# Editing a nanobody against a bacterial YdhG-like protein

The target is a bacterial YdhG-like domain-containing protein.

Target sequence: MKEETIETYIQKFPENIQEILKRVREIILSCNTELEETIKYGIPTFILHGNLVHFAAYKKHLGFYPDPSGVEAFKDKLEGYTISKGGIQFLYTESIPYDLIAEITLFRVKENIEKAQKKSV

Starting nanobody, numbered sequentially along the chain: QVQLVESGGGLVQPGGSLRLSCAASGFTVSTYNMGWFRQDPGKEREFVAALLWYSGETAYADSVKGRFTISRDNAKNTLYLQMNNPKPEDTAVYYCARIKYLSTKSGWSKVDYWGQGTQVTVSS

Predicted starting complex, target first:
């Protein structure tokens, strides 16, 4: 199996979905200067002192996976979306809430940095 | 149509200061990652500074840290590079950039729009 990148992952989808995925990638990377990107579990994954957030494209929705703490911290703003313990679904037929994705990512950035600082004490 | 126009370059003496400006049109500076790169003749462009739009974080090349400051003025849609205490090795053409992707830990960047560049010469 060839090693996949976020670029090759995105290229597998129709152009309208690619534009959404490219924008999500750009927004996540704009949340912290030290983020790394990779593929884990077959999906785009972002790293800052461990796993930070993931996203995946499905037939009708974008899956965004900020870990259970990210979902719980934003439960009030997630009313109306389909959520699971560690993930959120955004339908392509609705406006993708890019600002909310950024807010949740910034929360996870702060959380991972704080956890890493506690380990080094 | 995206345009980035640098200005403010020129000759500066060591220990002086110079402020570069980058006027942006065709997009809102505060909604994109922005940065400065520089280039000596015959070399690849090197990263100087970035300002991430969501986090507000700044990043600097080690060679300029503590001396250069990146900032923006949203009302003027303009990016700045304040160059304090420049050294002869800072002599280069400086480019404003709209940054698509940046990872300073991985030493990797992708720029989607460049300015035309402005020459900065630090006399010895």
């Amino acid at each position: 199996m060839k090693e996949e990148t976020i670029e090759t992952y995105i290229q597998k989808f129709p152009e309208n979905i690619q534009e959404i995925l490219k924008r999500v990638r750009e927004i996540i990377l704009s949340c912290n200067t030290e983020l790394e990107e990779t593929i884990k579990y077959g999906i785009p994954t972002f790293i800052l002192h461990g796993n930070l957030v993931h996203f995946a494209a499905y037939k009708k929705h974008l899956g965004f996976y900020p870990d259970p703490s990210g979902v719980e911290a934003f439960k009030d703003k997630l009313e109306g979306y389909t959520i699971s313990k560690g993930g959120i679904q955004f339908l392509y037929t609705e406006s993708i809430p890019y600002d909310l994705i950024a807010e949740i990512t910034l929360f996870r950035v702060k959380e991972n940095i704080e956890k890493a600082q506690k380990k080094s004490v | 149509q995206v345009q980035l126009v640098e200005s403010g370059g020129g000759l500066v003496q060591p220990g002086g200061s110079l402020r570069l400006s980058c006027a942006a049109s065709g997009f809102t500076v505060s909604t994109y990652n922005m940065g400065w790169f520089r280039q000596d003749p015959g070399k690849e462009r090197e990263f100087v500074a970035a300002l991430l739009w969501y986090s507000g974080e700044t990043a600097y090349a080690d060679s300029v840290k503590g001396r250069f400051t990146i900032s923006r003025d949203n009302a003027k849609n303009t990016l700045y590079l304040q160059m304090n205490n420049p050294k002869p090795e800072d002599t280069a053409v400086y480019y404003c950039a709209r940054i698509k992707y940046l990872s300073t830990k991985s030493g990797w960047s992708k720029v989607d729009y460049w300015g035309q560049g402005t020459q900065v010469t630090v006399s010895s």

All structures and outcomes here are computed rather than measured, and every effect on binding is inferred from how a predicted complex scores.

1. The first round makes W53G in CDR2, where the binder's Trp53 hydrogen-bonds to Ser30 on a target helix. The variant scores above the starting design and becomes the current lead. Gly53 only grazes Ser30, but binder Ser55 gains a hydrogen bond to that residue's backbone, and binder Tyr32 now rests against target Arg23 and Glu26. Binder Ala59 loses its contact with target Thr33. Removing the bulky indole probably lets the surrounding loops settle differently against the helix, which appears to outweigh the lost bond.

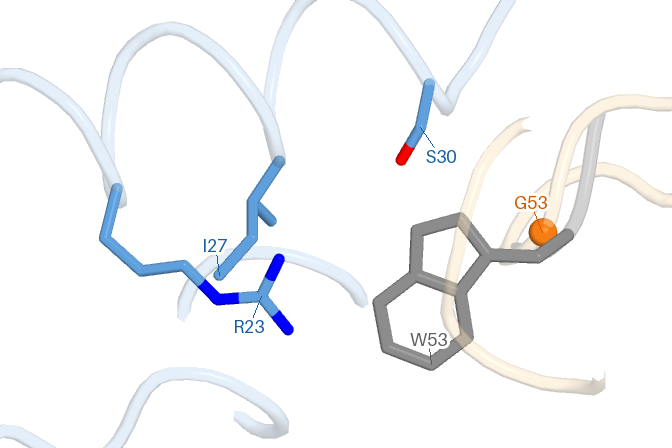
W53G beside target Arg23, Ile27 and Ser30, with the old side chain in gray, the new one in orange and target residues in blue. These views use one predicted model apiece and draw its polar contacts as dashes; the discussion ignores those that don't recur across predictions.

2. Y32W enlarges the CDR1 tyrosine that lies against target Arg23 and Glu26. It scores far below the current lead and is dropped. Trp32 keeps the Arg23 contact but not the one with Glu26, and binder Lys105 comes away from target Glu34. The larger ring may fit poorly between these charged helix residues and shift the binder as a whole.

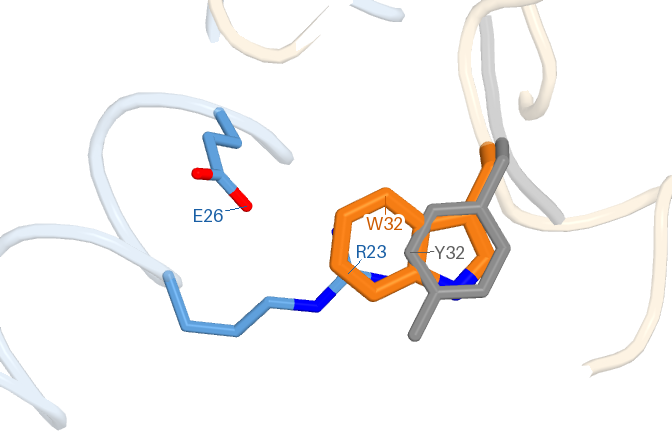
Y32W with target Arg23 and Glu26.

3. Y54N+S55Y changes neighboring CDR2 residues. Tyr54 lies against target Ile27, Ser30, Asp99 and Ala102 and hydrogen-bonds to Asp99, while Ser55 bonds to the backbone of target Ser30 and touches Cys31. The pair scores far below the current lead and is set aside. No reliable binding pose is predicted, so there are no new contacts to read. Asparagine may cover the partly nonpolar patch poorly, or tyrosine may be too large for position 55, but the effects cannot be separated.

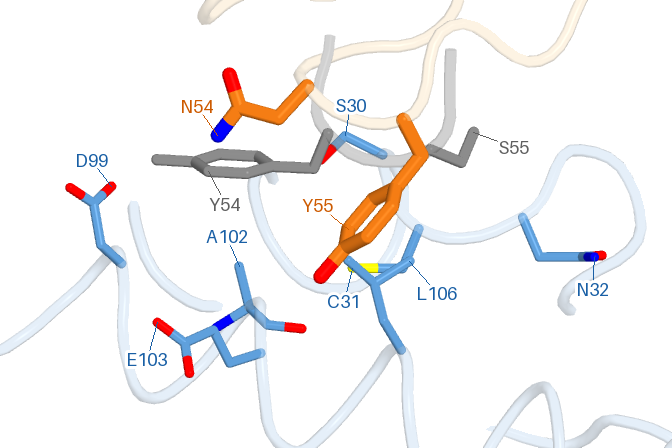
Y54N+S55Y overlaid on the earlier design's pose, near target Ser30, Cys31, Asp99 and Ala102.

4. Y54T+L102V shortens both Tyr54, which spans target Ile27, Ser30, Asp99 and Ala102, and CDR3 Leu102, which only brushes target Leu29. The result scores far below the current lead, and neither edit is kept. The complex cannot be modelled with confidence. Both replacements are small and beta-branched, so lost nonpolar coverage at either site is a plausible cause.

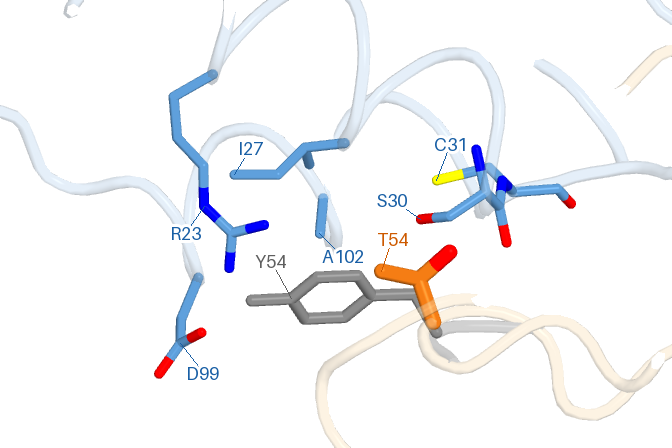
Y54T overlaid on the earlier design's pose, near target Ile27, Ser30, Asp99 and Ala102.

5. Y54F removes only the hydroxyl of Tyr54, the group suited to its hydrogen bond with target Asp99. This variant scores far below the current lead, which stays in place. Phe54 still covers Ile27, Ser30 and Ala102 and adds a backbone hydrogen bond with Ser30, but it loses Asp99. Farther off, binder Lys105 leaves target Glu34, and the salt bridge from binder Lys110 to target Glu7 disappears. In this background the hydroxyl may help hold the binder's orientation.

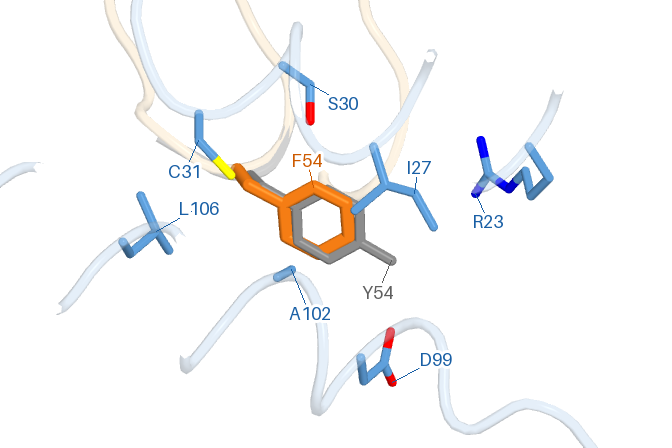
Y54F among target Ile27, Ser30, Asp99 and Ala102.

6. Y54F+L102F combines the same loss of the hydroxyl facing target Asp99 with a larger residue in place of Leu102, which makes only a glancing contact with target Leu29. Together they score above the current lead, and both are carried forward. Phe54 sits on target Ile27, Ser30 and Ala102, Phe102 reaches Thr33 in a target loop, and the bridge from binder Lys110 to target Glu7 is again absent. Because this variant differs from round 5 only by L102F, that edit accounts for the recovery, probably by giving CDR3 a firmer footing on the loop. The Asp99 bond is therefore dispensable when Phe102 is present, although nothing shows that Phe54 itself is a gain.

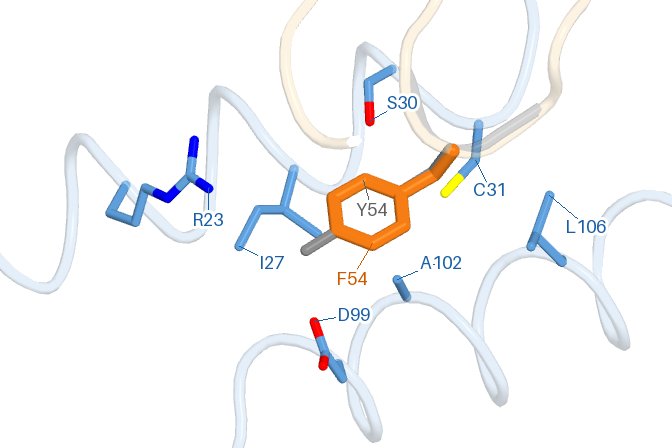
Y54F, one edit of the pair, with target Ile27, Ser30, Asp99 and Ala102.

7. N33D+S106D introduces acids at CDR1 Asn33, which touches target Ser30, and CDR3 Ser106, which sits at the edge of target Leu35. The design scores far below the current lead and is discarded. Its placement on the target is uncertain. Repulsion is a reasonable guess, since this face of the target carries Glu26, Glu34, Glu36 and Glu37, but neither edit is tested alone.

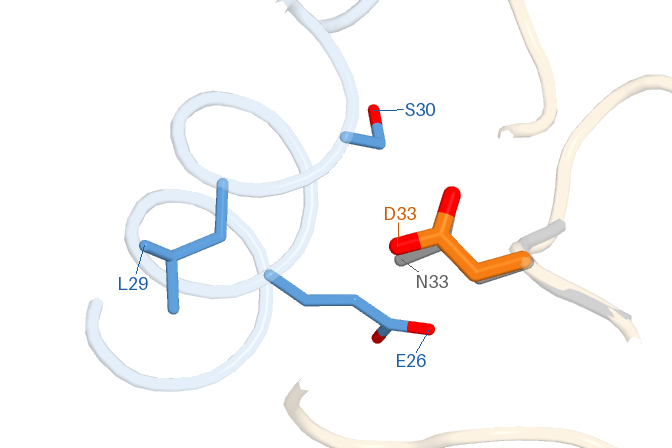
N33D overlaid on the earlier design's pose, near target Glu26, Leu29 and Ser30.

8. S55A+S106D strips the hydroxyl from Ser55, which meets target Ser30 and Cys31, and again places aspartate at Ser106, near target Leu35. The current lead holds, as the variant scores far below it. No dependable pose emerges. S106D is shared with round 7, which makes it a suspect, but the loss of the small polar side chain at position 55 could also be responsible.

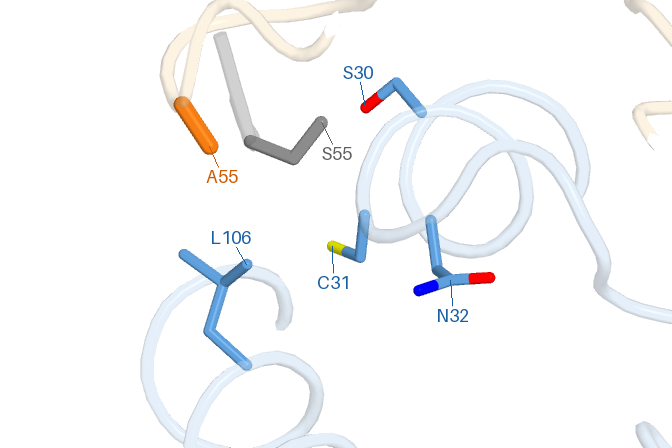
S55A overlaid on the earlier design's pose, near target Ser30, Cys31 and Asn32.

9. T104I+K105L makes a stretch of CDR3 more hydrophobic. Thr104 hydrogen-bonds to the backbone of target Thr33 through both its main chain and its side chain, and Lys105 lies across target Glu34 and Glu36. The edits score far below the current lead and are not retained. Ile104 keeps the main-chain bond and rests on Thr33 but loses the side-chain bond, while Leu105 touches the same glutamates. The likely cost is that purely nonpolar side chains now face backbone and carboxylate groups that need polar partners, though the share of each edit is unknown.

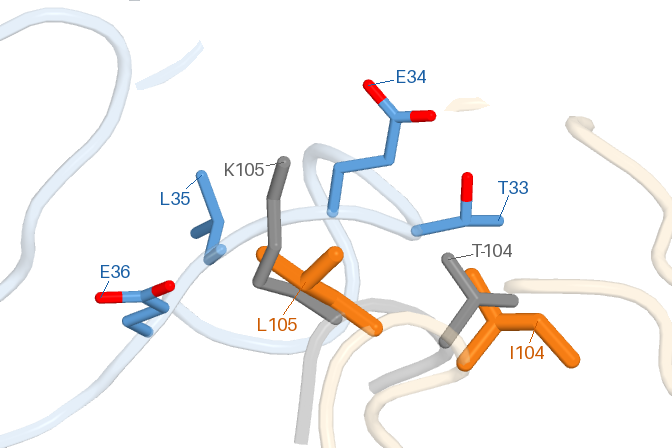
T104I+K105L along target Thr33, Glu34, Leu35 and Glu36.

10. K105Y+W108L replaces Lys105, on target Glu34 and Glu36, and CDR3 Trp108, which lightly touches target Arg25 and Glu37. This combination scores above the current lead and takes its place. Tyr105 keeps the contacts with both glutamates and adds a hydrogen bond to Glu36, on a target strand. Leu108 remains peripheral, just reaching Arg25, Leu29 and Glu37. Tyrosine offers a broad surface together with a hydrogen-bond donor, which leucine lacks, and that may explain the gain. The smaller residue at position 108 could contribute as well.

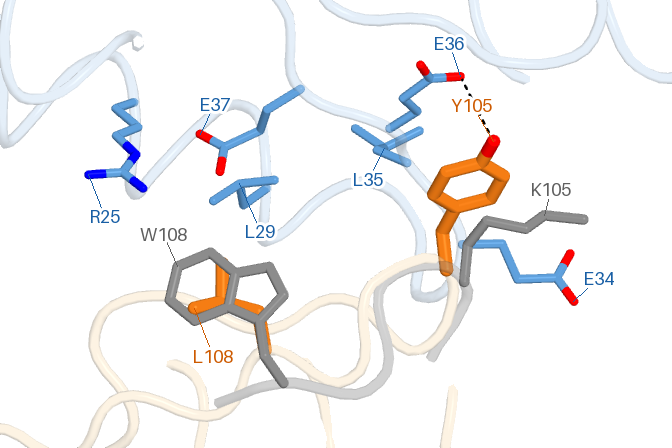
K105Y+W108L with target Arg25, Leu29, Glu34, Glu36 and Glu37.

11. S55N+S103Y enlarges serines that lie close to the target's main chain. Ser55 shares a backbone hydrogen bond with target Ser30 and touches Cys31, and CDR3 Ser103 bonds to the backbone of target Leu35. Scoring far below the current lead, the variant goes no further. The prediction does not settle on a trustworthy pose. Either site may have too little room for a larger side chain.

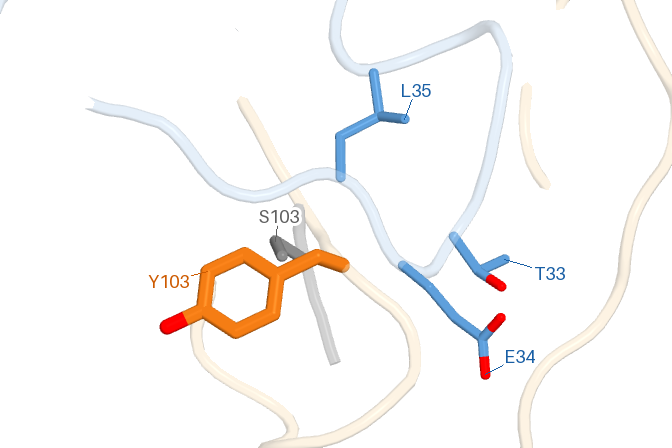
S103Y overlaid on the earlier design's pose, near target Thr33, Glu34 and Leu35.

12. I99T puts a smaller, polar residue at the start of CDR3, where Ile99 has only marginal contact with target Glu26. It scores far below the current lead, so isoleucine stays. The pose becomes uncertain, and so faint a contact does not explain why. Ile99 may instead support the shape of CDR3 from within the binder.

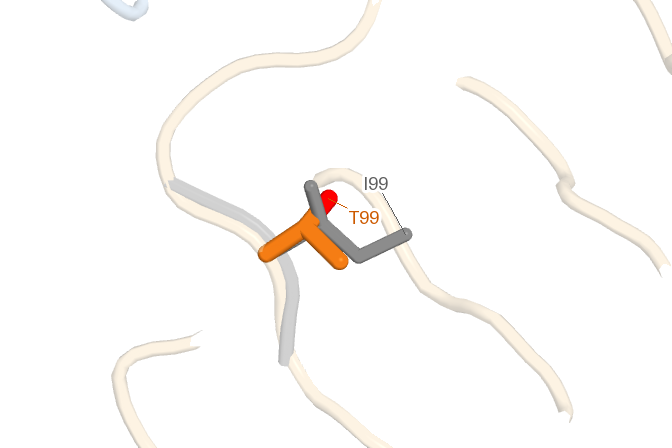
I99T, with no target residue close enough to be drawn.

13. L52Q alters the CDR2 leucine that nestles against target Ser30, Asn32 and Thr33, where the helix gives way to a loop. The score falls far below that of the current lead, and the edit is dropped. No convincing complex is predicted. Although these target residues are polar, the site seems to favor a compact nonpolar side chain, perhaps because glutamine would be buried without suitable hydrogen-bond partners.

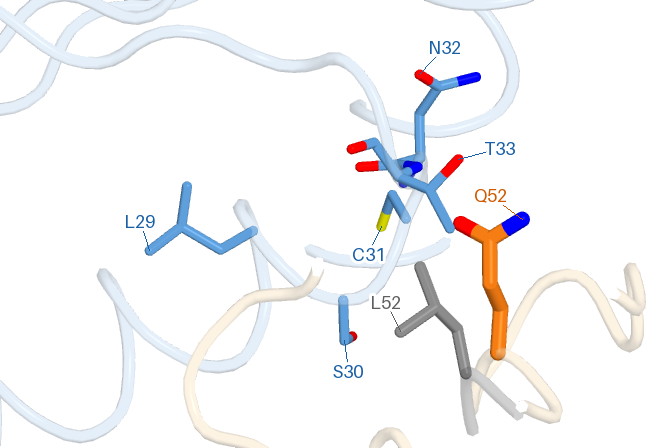
L52Q near target Ser30, Asn32 and Thr33.

14. K100N replaces the CDR3 lysine that lies along target Glu26 and forms a salt bridge with it. This edit scores far below the current lead and is left out. The binder has no well-defined position in the prediction. Asparagine is both shorter and neutral, so the result suggests that the reach or charge of lysine, probably both, matters opposite Glu26.

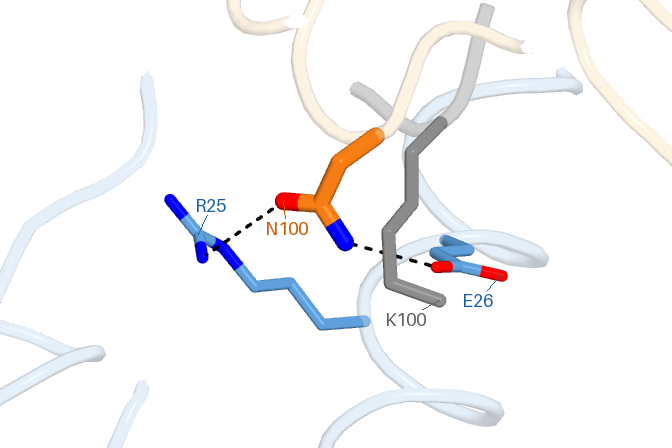
K100N with target Arg25 and Glu26.

15. E57Y+S103L adds bulk at CDR2 Glu57, which contacts target Asn32 and Thr33 and bonds to the Thr33 backbone, and at Ser103, which bonds to the backbone of target Leu35. The pair scores far below the current lead, which remains unchanged. The modelled pose is unreliable. Leucine cannot make serine's side-chain bond, and tyrosine would probably not reproduce glutamate's, so either edit could loosen the hold on the target loop.

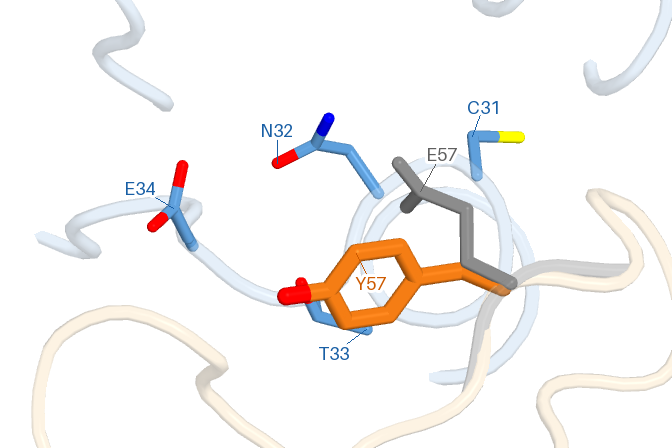
E57Y overlaid on the earlier design's pose, near target Asn32, Thr33 and Glu34.

The best design overall is the one from round 10, carrying W53G+Y54F+L102F+K105Y+W108L. It scores far above the starting nanobody, and its interface is predicted with confidence.

Final sequence: QVQLVESGGGLVQPGGSLRLSCAASGFTVSTYNMGWFRQDPGKEREFVAALLGFSGETAYADSVKGRFTISRDNAKNTLYLQMNNPKPEDTAVYYCARIKYFSTYSGLSKVDYWGQGTQVTVSS

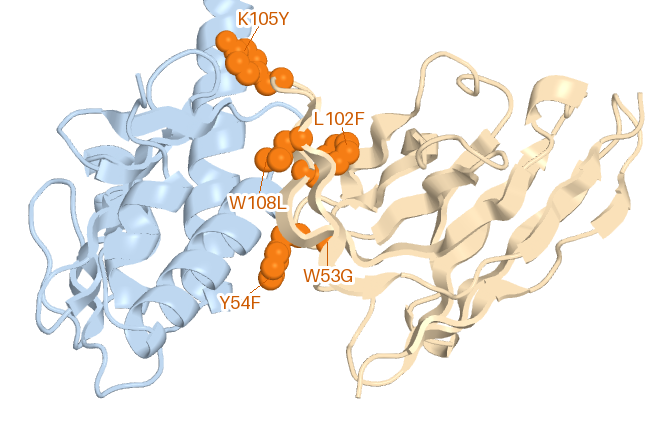
The whole final complex, with the target in pale blue, the binder in pale orange and side chains that differ from the start as orange spheres.

On the target helix running from Arg23 to Cys31, the predictions favor a close approach around Ser30. Binder Asn33, Leu52, Phe54 and Ser55 gather there, with leucine preferred to glutamine at position 52 and glycine to tryptophan at 53. Every lead has an aromatic ring at position 54, covering target Ile27 and Ala102, and phenylalanine serves there when paired with Phe102. Toward the other end of the helix, the favored arrangement has binder Lys100 bridging to target Glu26 and Tyr32, rather than tryptophan, on target Arg23. Binder Tyr101 covers target Arg25, Glu26 and Leu29, but is never varied.

Along the target's loop and strand from Asn32 to Glu36, the higher-scoring designs keep polar side chains at binder positions 57, 103 and 104, bonded to the exposed backbone. They add aromatic residues alongside, with Phe102 on target Thr33 and Tyr105 on Glu34 and Glu36, the latter tested only together with Leu108.

The predictions disfavor shortening Lys100 to asparagine or replacing Ile99 with threonine. Paired edits also argue, less conclusively, against bulk at positions 55 and 103, purely nonpolar residues at 104 and 105, and new acids facing this glutamate-rich surface. One such like-charge pairing, binder Asp112 near target Glu26, remains in the final design and is untested.